Substitutions in a nanobody against a response regulatory domain-containing protein

The target was a response regulatory domain-containing protein.

Target sequence: MGKTILAVDDELQTRDFVSTVLEENGYTPVLAENGEEAMEIIRQNKPDLVILDIMMPKQSGIKMYRELKRTESFKDIPVIVCSGLPRRTYLRAQAALTETSGESVPEPDAYIEKPVTPERLEDTIKKVLG

Starting nanobody, numbered sequentially along the chain: EVQLVESGGGLVQPGGSLTLSCAASGFLISDAKMAWYRQAPGKKRELVAYIFWSGIIDYMKSVKGRFTISRDNAKNSVYLQMNSLRAEDTAVYYCAARRRGSYLIYWGQGTLVTVSS

Predicted structure:
């Protein structure tokens, strides 16, 4: 059995793209439309990797990432952020939340700015999973 | 020669149900990603649902819970069960296929679904 990878994105076309790359490379995709659904899935069955779009409504992706990394049983799950949000803007948003909460989170295992090719996504997954 | 032939379209009242079928030939659907798209007049073609060779399924938000994609590998056919139909579901529905390991998309001719009182 191949590794299970959770893809979190609110757009069907993006989930289609990601799941296609996963299926062509022998991974088992699990799909979620938002951060709340994704966390419910993770609590039931931890994936080997999360691919996360943080440009989802109501900052769902940024908040999901923080919850994941602050939860002891889930903090070691690797995360690739794949988003149209520039990395610098993401880092500023996380810094603002750290300032408010007093708790920092680690940087994701990889950050890919969209648009992304199937080859770049595939290569990044392989690098992160080792 | 790859062919996809849709059937089952027609006129149905709001709240009604309809089953679309897509018969495939020239390849095995068990080795393909199968999908339904729709195109309403004056609008862009949009992805409705898909099923991978692995059995993984996904739906567009507005049809989730109302539509069910399924397949019968023995009959080499894909289906779209459409329940609780709304006027907004009126469109030409297209079956599409993408064979494993290929970027080519094959399209059927389309079947018209009209939801109207």
């Amino acid at each position: 059995m191949g590794k299970t990878i959770l893809a979190v994105d609110d757009e069907l076309q993006t989930r289609d793209f990601v799941s296609t790359v996963l299926e062509e490379n022998g991974y088992t995709p699990v799909l979620a439309e938002n951060g709340e659904e994704a966390m419910e899935i993770i609590r039931q069955n931890k994936p080997d990797l999360v691919i996360l779009d943080i440009m989802m409504p109501k900052q769902s992706g940024i908040k999901m990432y923080r919850e994941l990394k602050r939860t002891e049983s889930f903090k070691d799950i690797p995360v690739i952020v794949c988003s149209g949000l520039p990395r610098r803007t993401y880092l500023r948003a996380q810094a603002a939340l750290t300032e408010t909460s007093g708790e920092s989170v680690p940087e994701p295992d990889a950050y890919i700015e969209k648009p992304v090719t199937p080859e770049r996504l595939e290569d990044t997954i392989k690098k992160v999973l080792g | 020669e790859v062919q996809l032939v849709e059937s089952g379209g027609g006129l149905v009242q709001p709240g009604g149900s309809l089953t679309l079928s897509c018969a495939a030939s020239g390849f095995l659907i068990s080795d393909a990603k199968m999908a339904w798209y729709r195109q309403a007049p004056g609008k862009k073609r949009e992805l409705v649902a898909y099923i991978f060779w692995s059995g993984i399924i996904d739906y567009m938000k507005s049809v989730k819970g109302r539509f069910t994609i399924s397949r019968d590998n023995a009959k080499n056919s894909v289906y779209l069960q459409m329940n609780s139909l709304r006027a907004e579901d009126t469109a030409v529905y297209y079956c599409a296929a993408r064979r494993r390991g290929s970027y080519l998309i094959y399209w059927g001719q389309g079947t018209l679904v009209t939801v109207s009182s």

All structures here were computed, so every effect on binding is a prediction rather than a measurement.

Step 1 made D58G and Y103D in the nanobody, and the pair was predicted to impair binding severely. In CDR2, Asp58 had formed a salt bridge with the target's Arg15 and rested against its Leu12 and Leu31, while Tyr103 in CDR3 had no consistent contact. The variant could not be placed reliably on the target. Losing the aspartate seemed the likelier cause, though the substitutions were not separated.

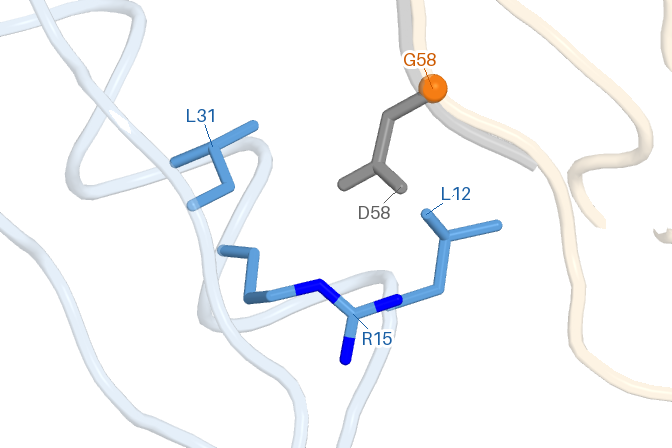
D58G laid onto the earlier pose, with the old side chain in gray, the new residue in orange and target Leu12, Arg15 and Leu31 in blue. Throughout, dashed lines are the polar contacts of just the one model drawn; the text follows the consensus of the predictions, so the two can differ.

Step 2 tried D58Y alone on the starting design, leaving it far less likely to bind, by the model. Again no dependable binding geometry emerged. Tyrosine lacks the charge to pair with the target's Arg15, and its ring may have been too bulky for the space beside it.

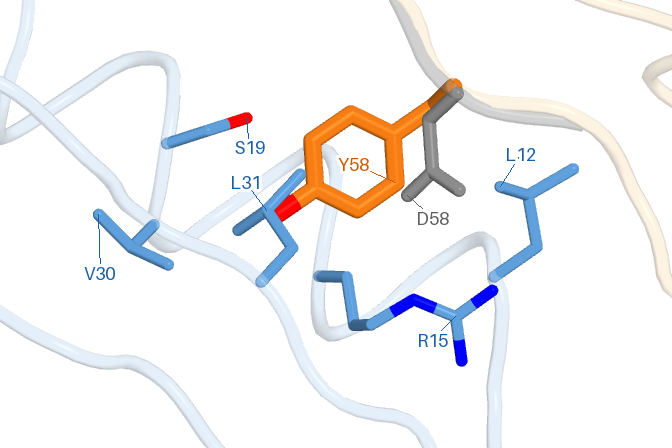
D58Y overlaid on the earlier pose near target Leu12, Arg15, Ser19, Val30 and Leu31.

In step 3, D58K with the CDR3 substitutions R98K and R100H was predicted to impair binding greatly. The binder's Arg98 had made a salt bridge to target Glu24, which Arg100 only grazed. The new contacts were uncertain, but Lys58 would have put a positive charge beside target Arg15, plausibly turning attraction into repulsion.

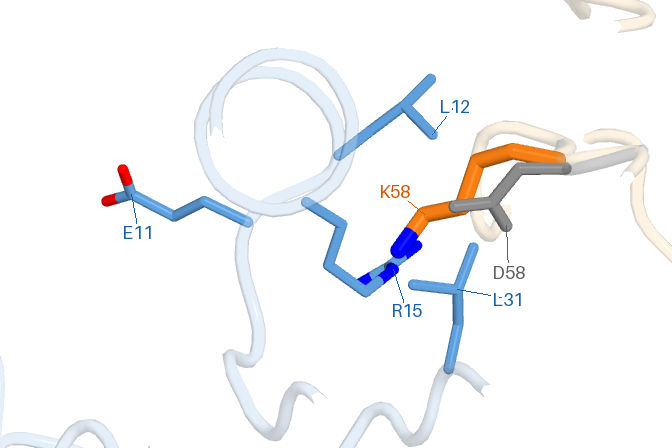
D58K superimposed on the earlier pose beside target Glu11, Leu12, Arg15 and Leu31.

Step 4 paired W53K and Y59D in CDR2 and was less likely to bind, by the model, so the starting design remained the current lead. Trp53 had lain against target Glu23 and Glu24, whereas Tyr59 only brushed target Leu12 and Arg15. Lysine might seem a match for those glutamates, yet the variant had no convincing placement. The broad tryptophan ring may have been missed, although Asp59 could also have been responsible.

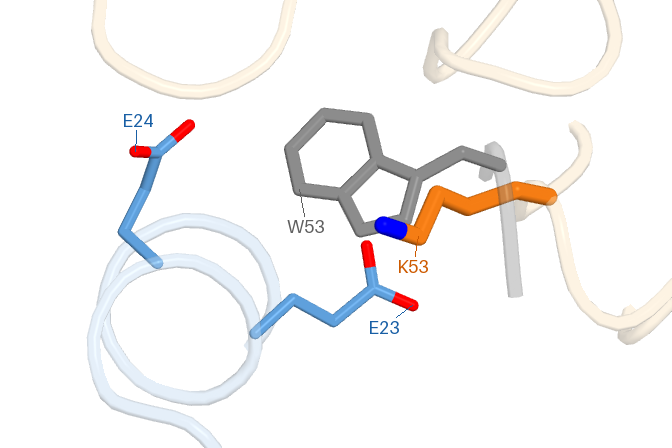
W53K with target Glu23 and Glu24.

Step 5 introduced Y50H and I56V, both in CDR2, which were predicted to improve binding and entered the current lead. Tyr50 had touched target Leu12 and Asp16 and hydrogen-bonded to Ser19. His50 kept the Asp16 packing and hydrogen-bonded to that residue instead. Val56, one carbon smaller than isoleucine, still met target Pro29. Neither substitution could be credited alone.

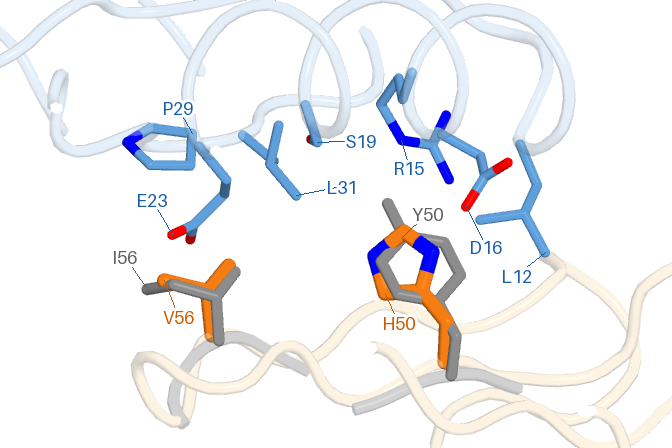
Y50H and I56V among target residues including Leu12, Asp16, Ser19 and Pro29.

With R99Q in CDR3, step 6 was more likely to bind, by the model, and was carried forward. Arginine and glutamine both made only glancing contact with target Glu24, so the contacts did not explain the gain.

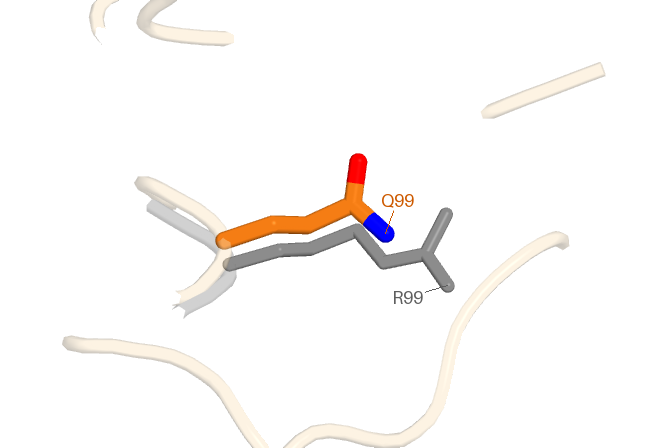
R99Q, with no target residue near enough to be drawn.

Step 7 combined H50Y, I57T and R98K, was predicted to improve binding and became the current lead. The restored Tyr50 again lay against target Leu12 and Asp16, with hydrogen bonds to Ser19 and the Asp16 backbone. In CDR2, Thr57 skimmed target Leu31 as isoleucine had, and in CDR3, Lys98 preserved the salt bridge to target Glu24. Since the swap at position 50 accompanied a gain in both directions, these steps could not rank tyrosine against histidine.

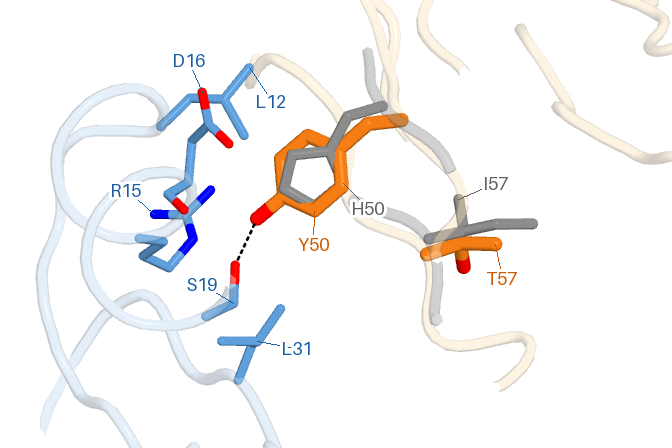
H50Y and I57T beside target Leu12, Arg15, Asp16, Ser19 and Leu31.

Step 8 brought in I29V, F52L, G101R and Y103P, making the nanobody more likely to bind, by the model, and all four were kept. In CDR3, Gly101 had offered only a backbone hydrogen bond to target Glu24. Arg101 retained it, packed against that glutamate, and added hydrogen bonds to its backbone and to target Asn25. In CDR2, Leu52 kept phenylalanine's contacts with target Ser19 and Glu23 but gave up Thr20, which the binder's Trp53 now touched. Positions 29 in CDR1 and 103 in CDR3 had no persistent contact before or after.

Nearby, the backbones of Trp53 and Ser54 gained hydrogen bonds to target Glu23, while Trp53 lost its earlier hydrogen bond to it. The binder's Val56 left target Pro29, and framework Lys64 lost a salt bridge to target Glu37. Arginine's reach and a resettling of CDR2 around the smaller leucine may both have helped.

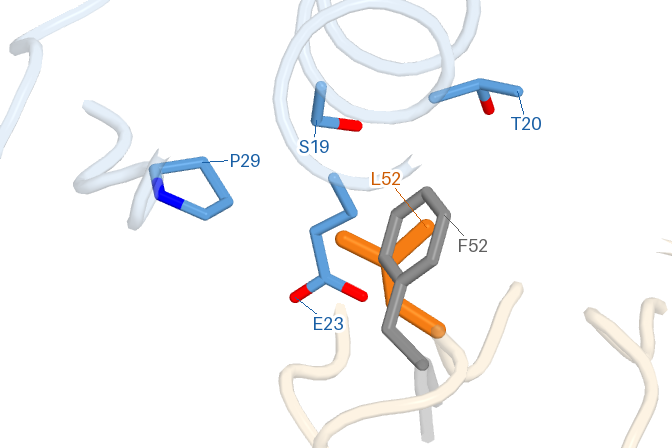
F52L with target Ser19, Thr20, Glu23 and Pro29.

In step 9, S54Y and D58Y in CDR2 were predicted to impair binding sharply. Ser54 had hydrogen-bonded to target Glu23 through both side chain and backbone, and Asp58 had still paired with target Arg15. With large rings at both sites, no trustworthy complex was found. Every variant lacking Asp58 fared this badly, suggesting that its salt bridge outweighed its closeness to the like-charged target Glu33.

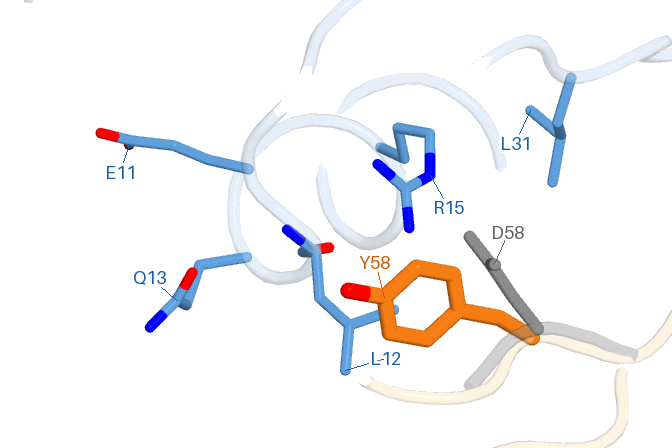
D58Y laid onto the earlier pose near target Glu11, Leu12, Gln13, Arg15 and Leu31.

Step 10, R100T alone in CDR3, was less likely to bind than the current lead, by the model. Arg100 had by then been hydrogen-bonding to the backbone of target Glu23, whereas threonine scarcely reached the neighboring Glu24. The binder's Lys33 and Trp53 also lost their contacts with target Thr20. Threonine was probably too short to span the gap.

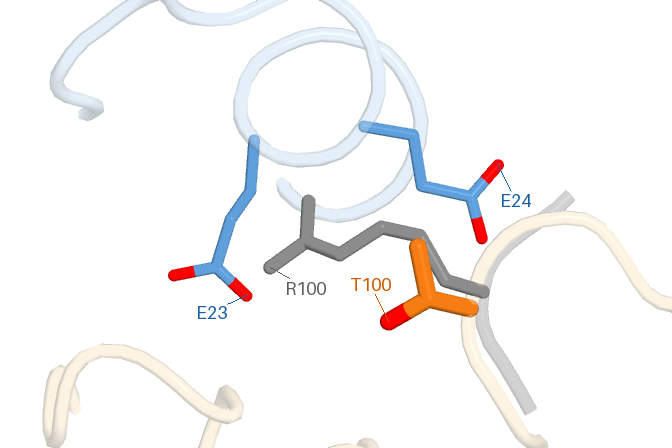
R100T beside target Glu23 and Glu24.

Step 11 made the single reversion R101G, which was predicted to impair binding. Glycine kept its backbone hydrogen bond to target Glu24 but lost the side-chain contacts with Glu24 and Asn25. Trp53 came away from target Thr20, and a new hydrogen bond from the Tyr59 backbone to target Arg15 evidently did not compensate. This isolated Arg101 as a useful part of step 8.

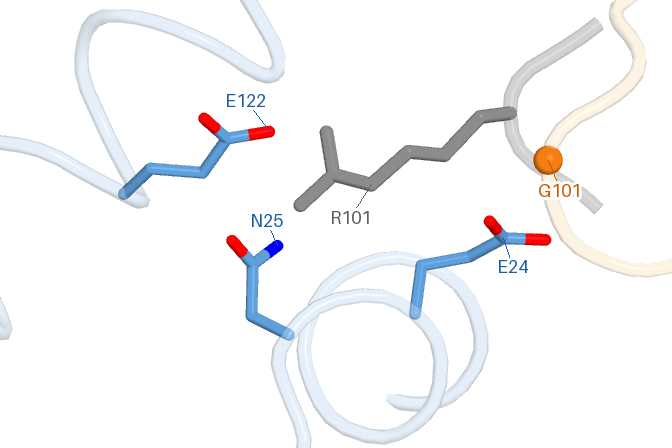
R101G with target Glu24, Asn25 and Glu122.

K98R, Q99E and R101G together left the step 12 variant far less likely to bind, by the model. Arg98 held the salt bridge to target Glu24 but lacked lysine's packing against Thr20. Glu99 had no stable contact, and Gly101 only grazed target Glu24. The binder's Trp53 lost target Thr20, and Arg100 lost its bond to the target's Glu23 backbone. Removing a positive charge from CDR3 while adding a negative one may have suited this acidic patch especially poorly.

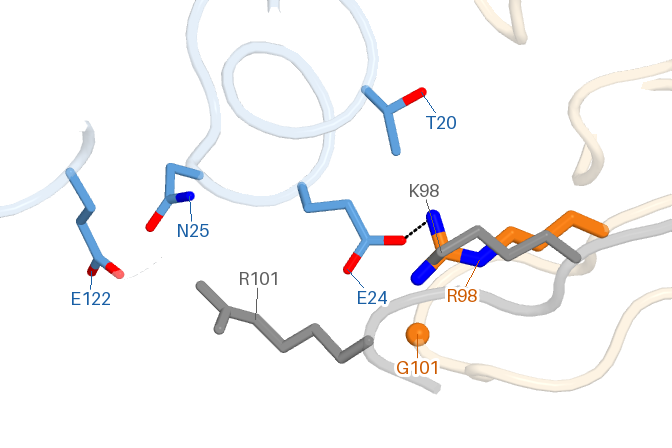
R101G and K98R near target Thr20, Glu24, Asn25 and Glu122.

Step 13 applied L52R, W53S, S54H and K98L, a set predicted to impair binding heavily. The original CDR2 residues had together covered target Ser19, Thr20, Glu23 and Glu24, and Lys98 had paired with that last glutamate. The variant gave no reliable arrangement to inspect. Losing the aromatic surface and the salt bridge were both plausible causes, but no single substitution could be blamed.

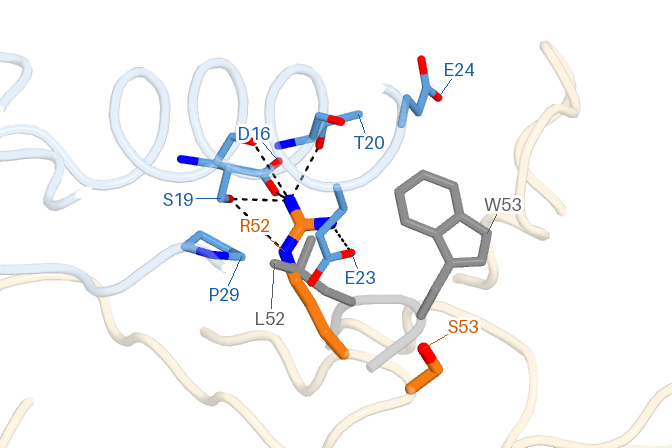
L52R and W53S among target residues including Ser19, Thr20, Glu23 and Glu24.

In step 14, L52H made the nanobody less likely to bind, by the model. His52 kept leucine's contacts, touched target Thr20 and hydrogen-bonded to Ser19. The binder's Val56, Tyr59 and Lys64 also gained contacts with target Pro29, Arg15 and Glu37, respectively. However, Trp53 lost target Thr20, and the Trp53 and Ser54 backbones lost their bonds to target Glu23. This resembled the arrangement with Phe52, suggesting that a ring here kept the neighboring residues from settling as well.

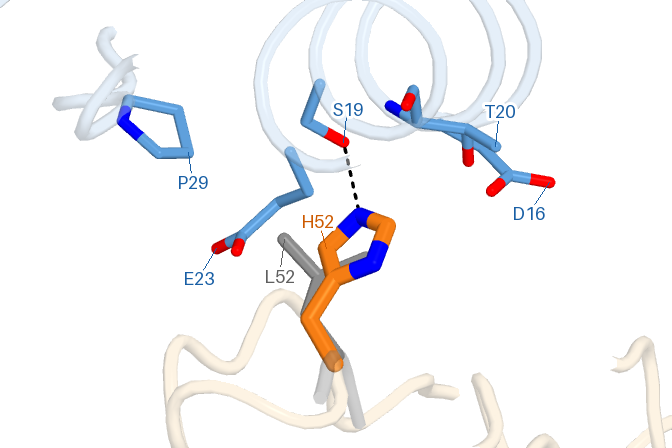
L52H with target Asp16, Ser19, Thr20, Glu23 and Pro29.

Step 15 coupled Y59F with R101G and was predicted to impair binding. Phe59, like tyrosine, only brushed target Leu12 and Arg15. Gly101 retained little contact with target Glu24, while the binder's Trp53 lost target Thr20 and Arg100 lost its bond to the target's Glu23 backbone. Given step 11, the missing arginine was the likelier explanation.

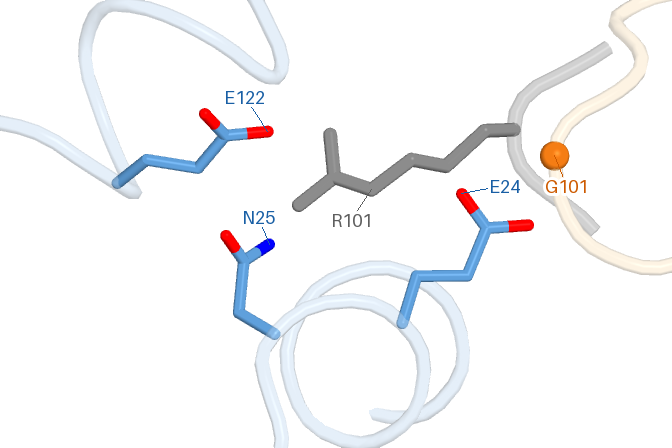
R101G beside target Glu24, Asn25 and Glu122.

The best design overall came from step 8 and was far more likely to bind than the starting nanobody, by the model, with a confidently predicted interface. It carried I29V, F52L, I56V, I57T, R98K, R99Q, G101R and Y103P, with position 50 back at tyrosine.

Final sequence: EVQLVESGGGLVQPGGSLTLSCAASGFLVSDAKMAWYRQAPGKKRELVAYILWSGVTDYMKSVKGRFTISRDNAKNSVYLQMNSLRAEDTAVYYCAAKQRRSPLIYWGQGTLVTVSS

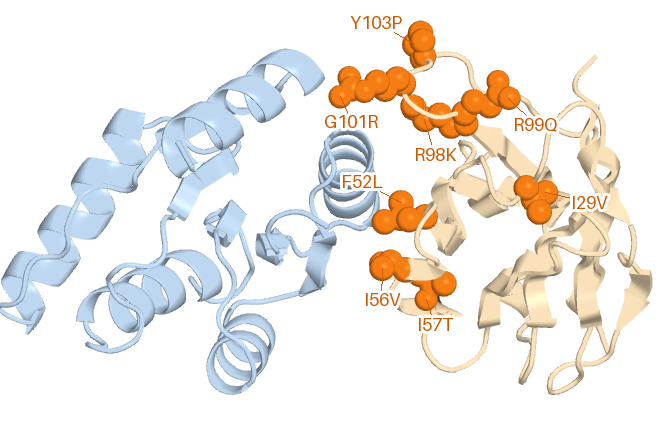
The whole final complex, with the target in pale blue, the binder in pale orange and side chains that differ from the start as orange spheres.

Against this largely helical, acidic surface, the predictions favored long, positive side chains in CDR3: Lys98 paired with target Glu24, Arg100 reaching the target's Glu23 backbone, and Arg101 engaging target Glu24 and Asn25. Single substitutions supported both arginines. In CDR2 they favored a small acid, Asp58, opposite target Arg15, along with a compact aliphatic Leu52, a broad aromatic Trp53 and a small polar Ser54 around target Glu23, although the latter two were only changed in combinations. Tyr50 and framework Leu47 covered target Leu12 and Asp16, while Lys33 and Lys64 formed salt bridges with target Asp16 and Glu33, respectively. Of these four binder positions, only 50 was varied.

The predictions argued against replacing Asp58, shortening Arg100 or Arg101, putting histidine at 52 and, more tentatively, making CDR3 more acidic. They also cautioned against adding new contacts at the expense of the fit of Trp53 and Ser54 against the target's helix.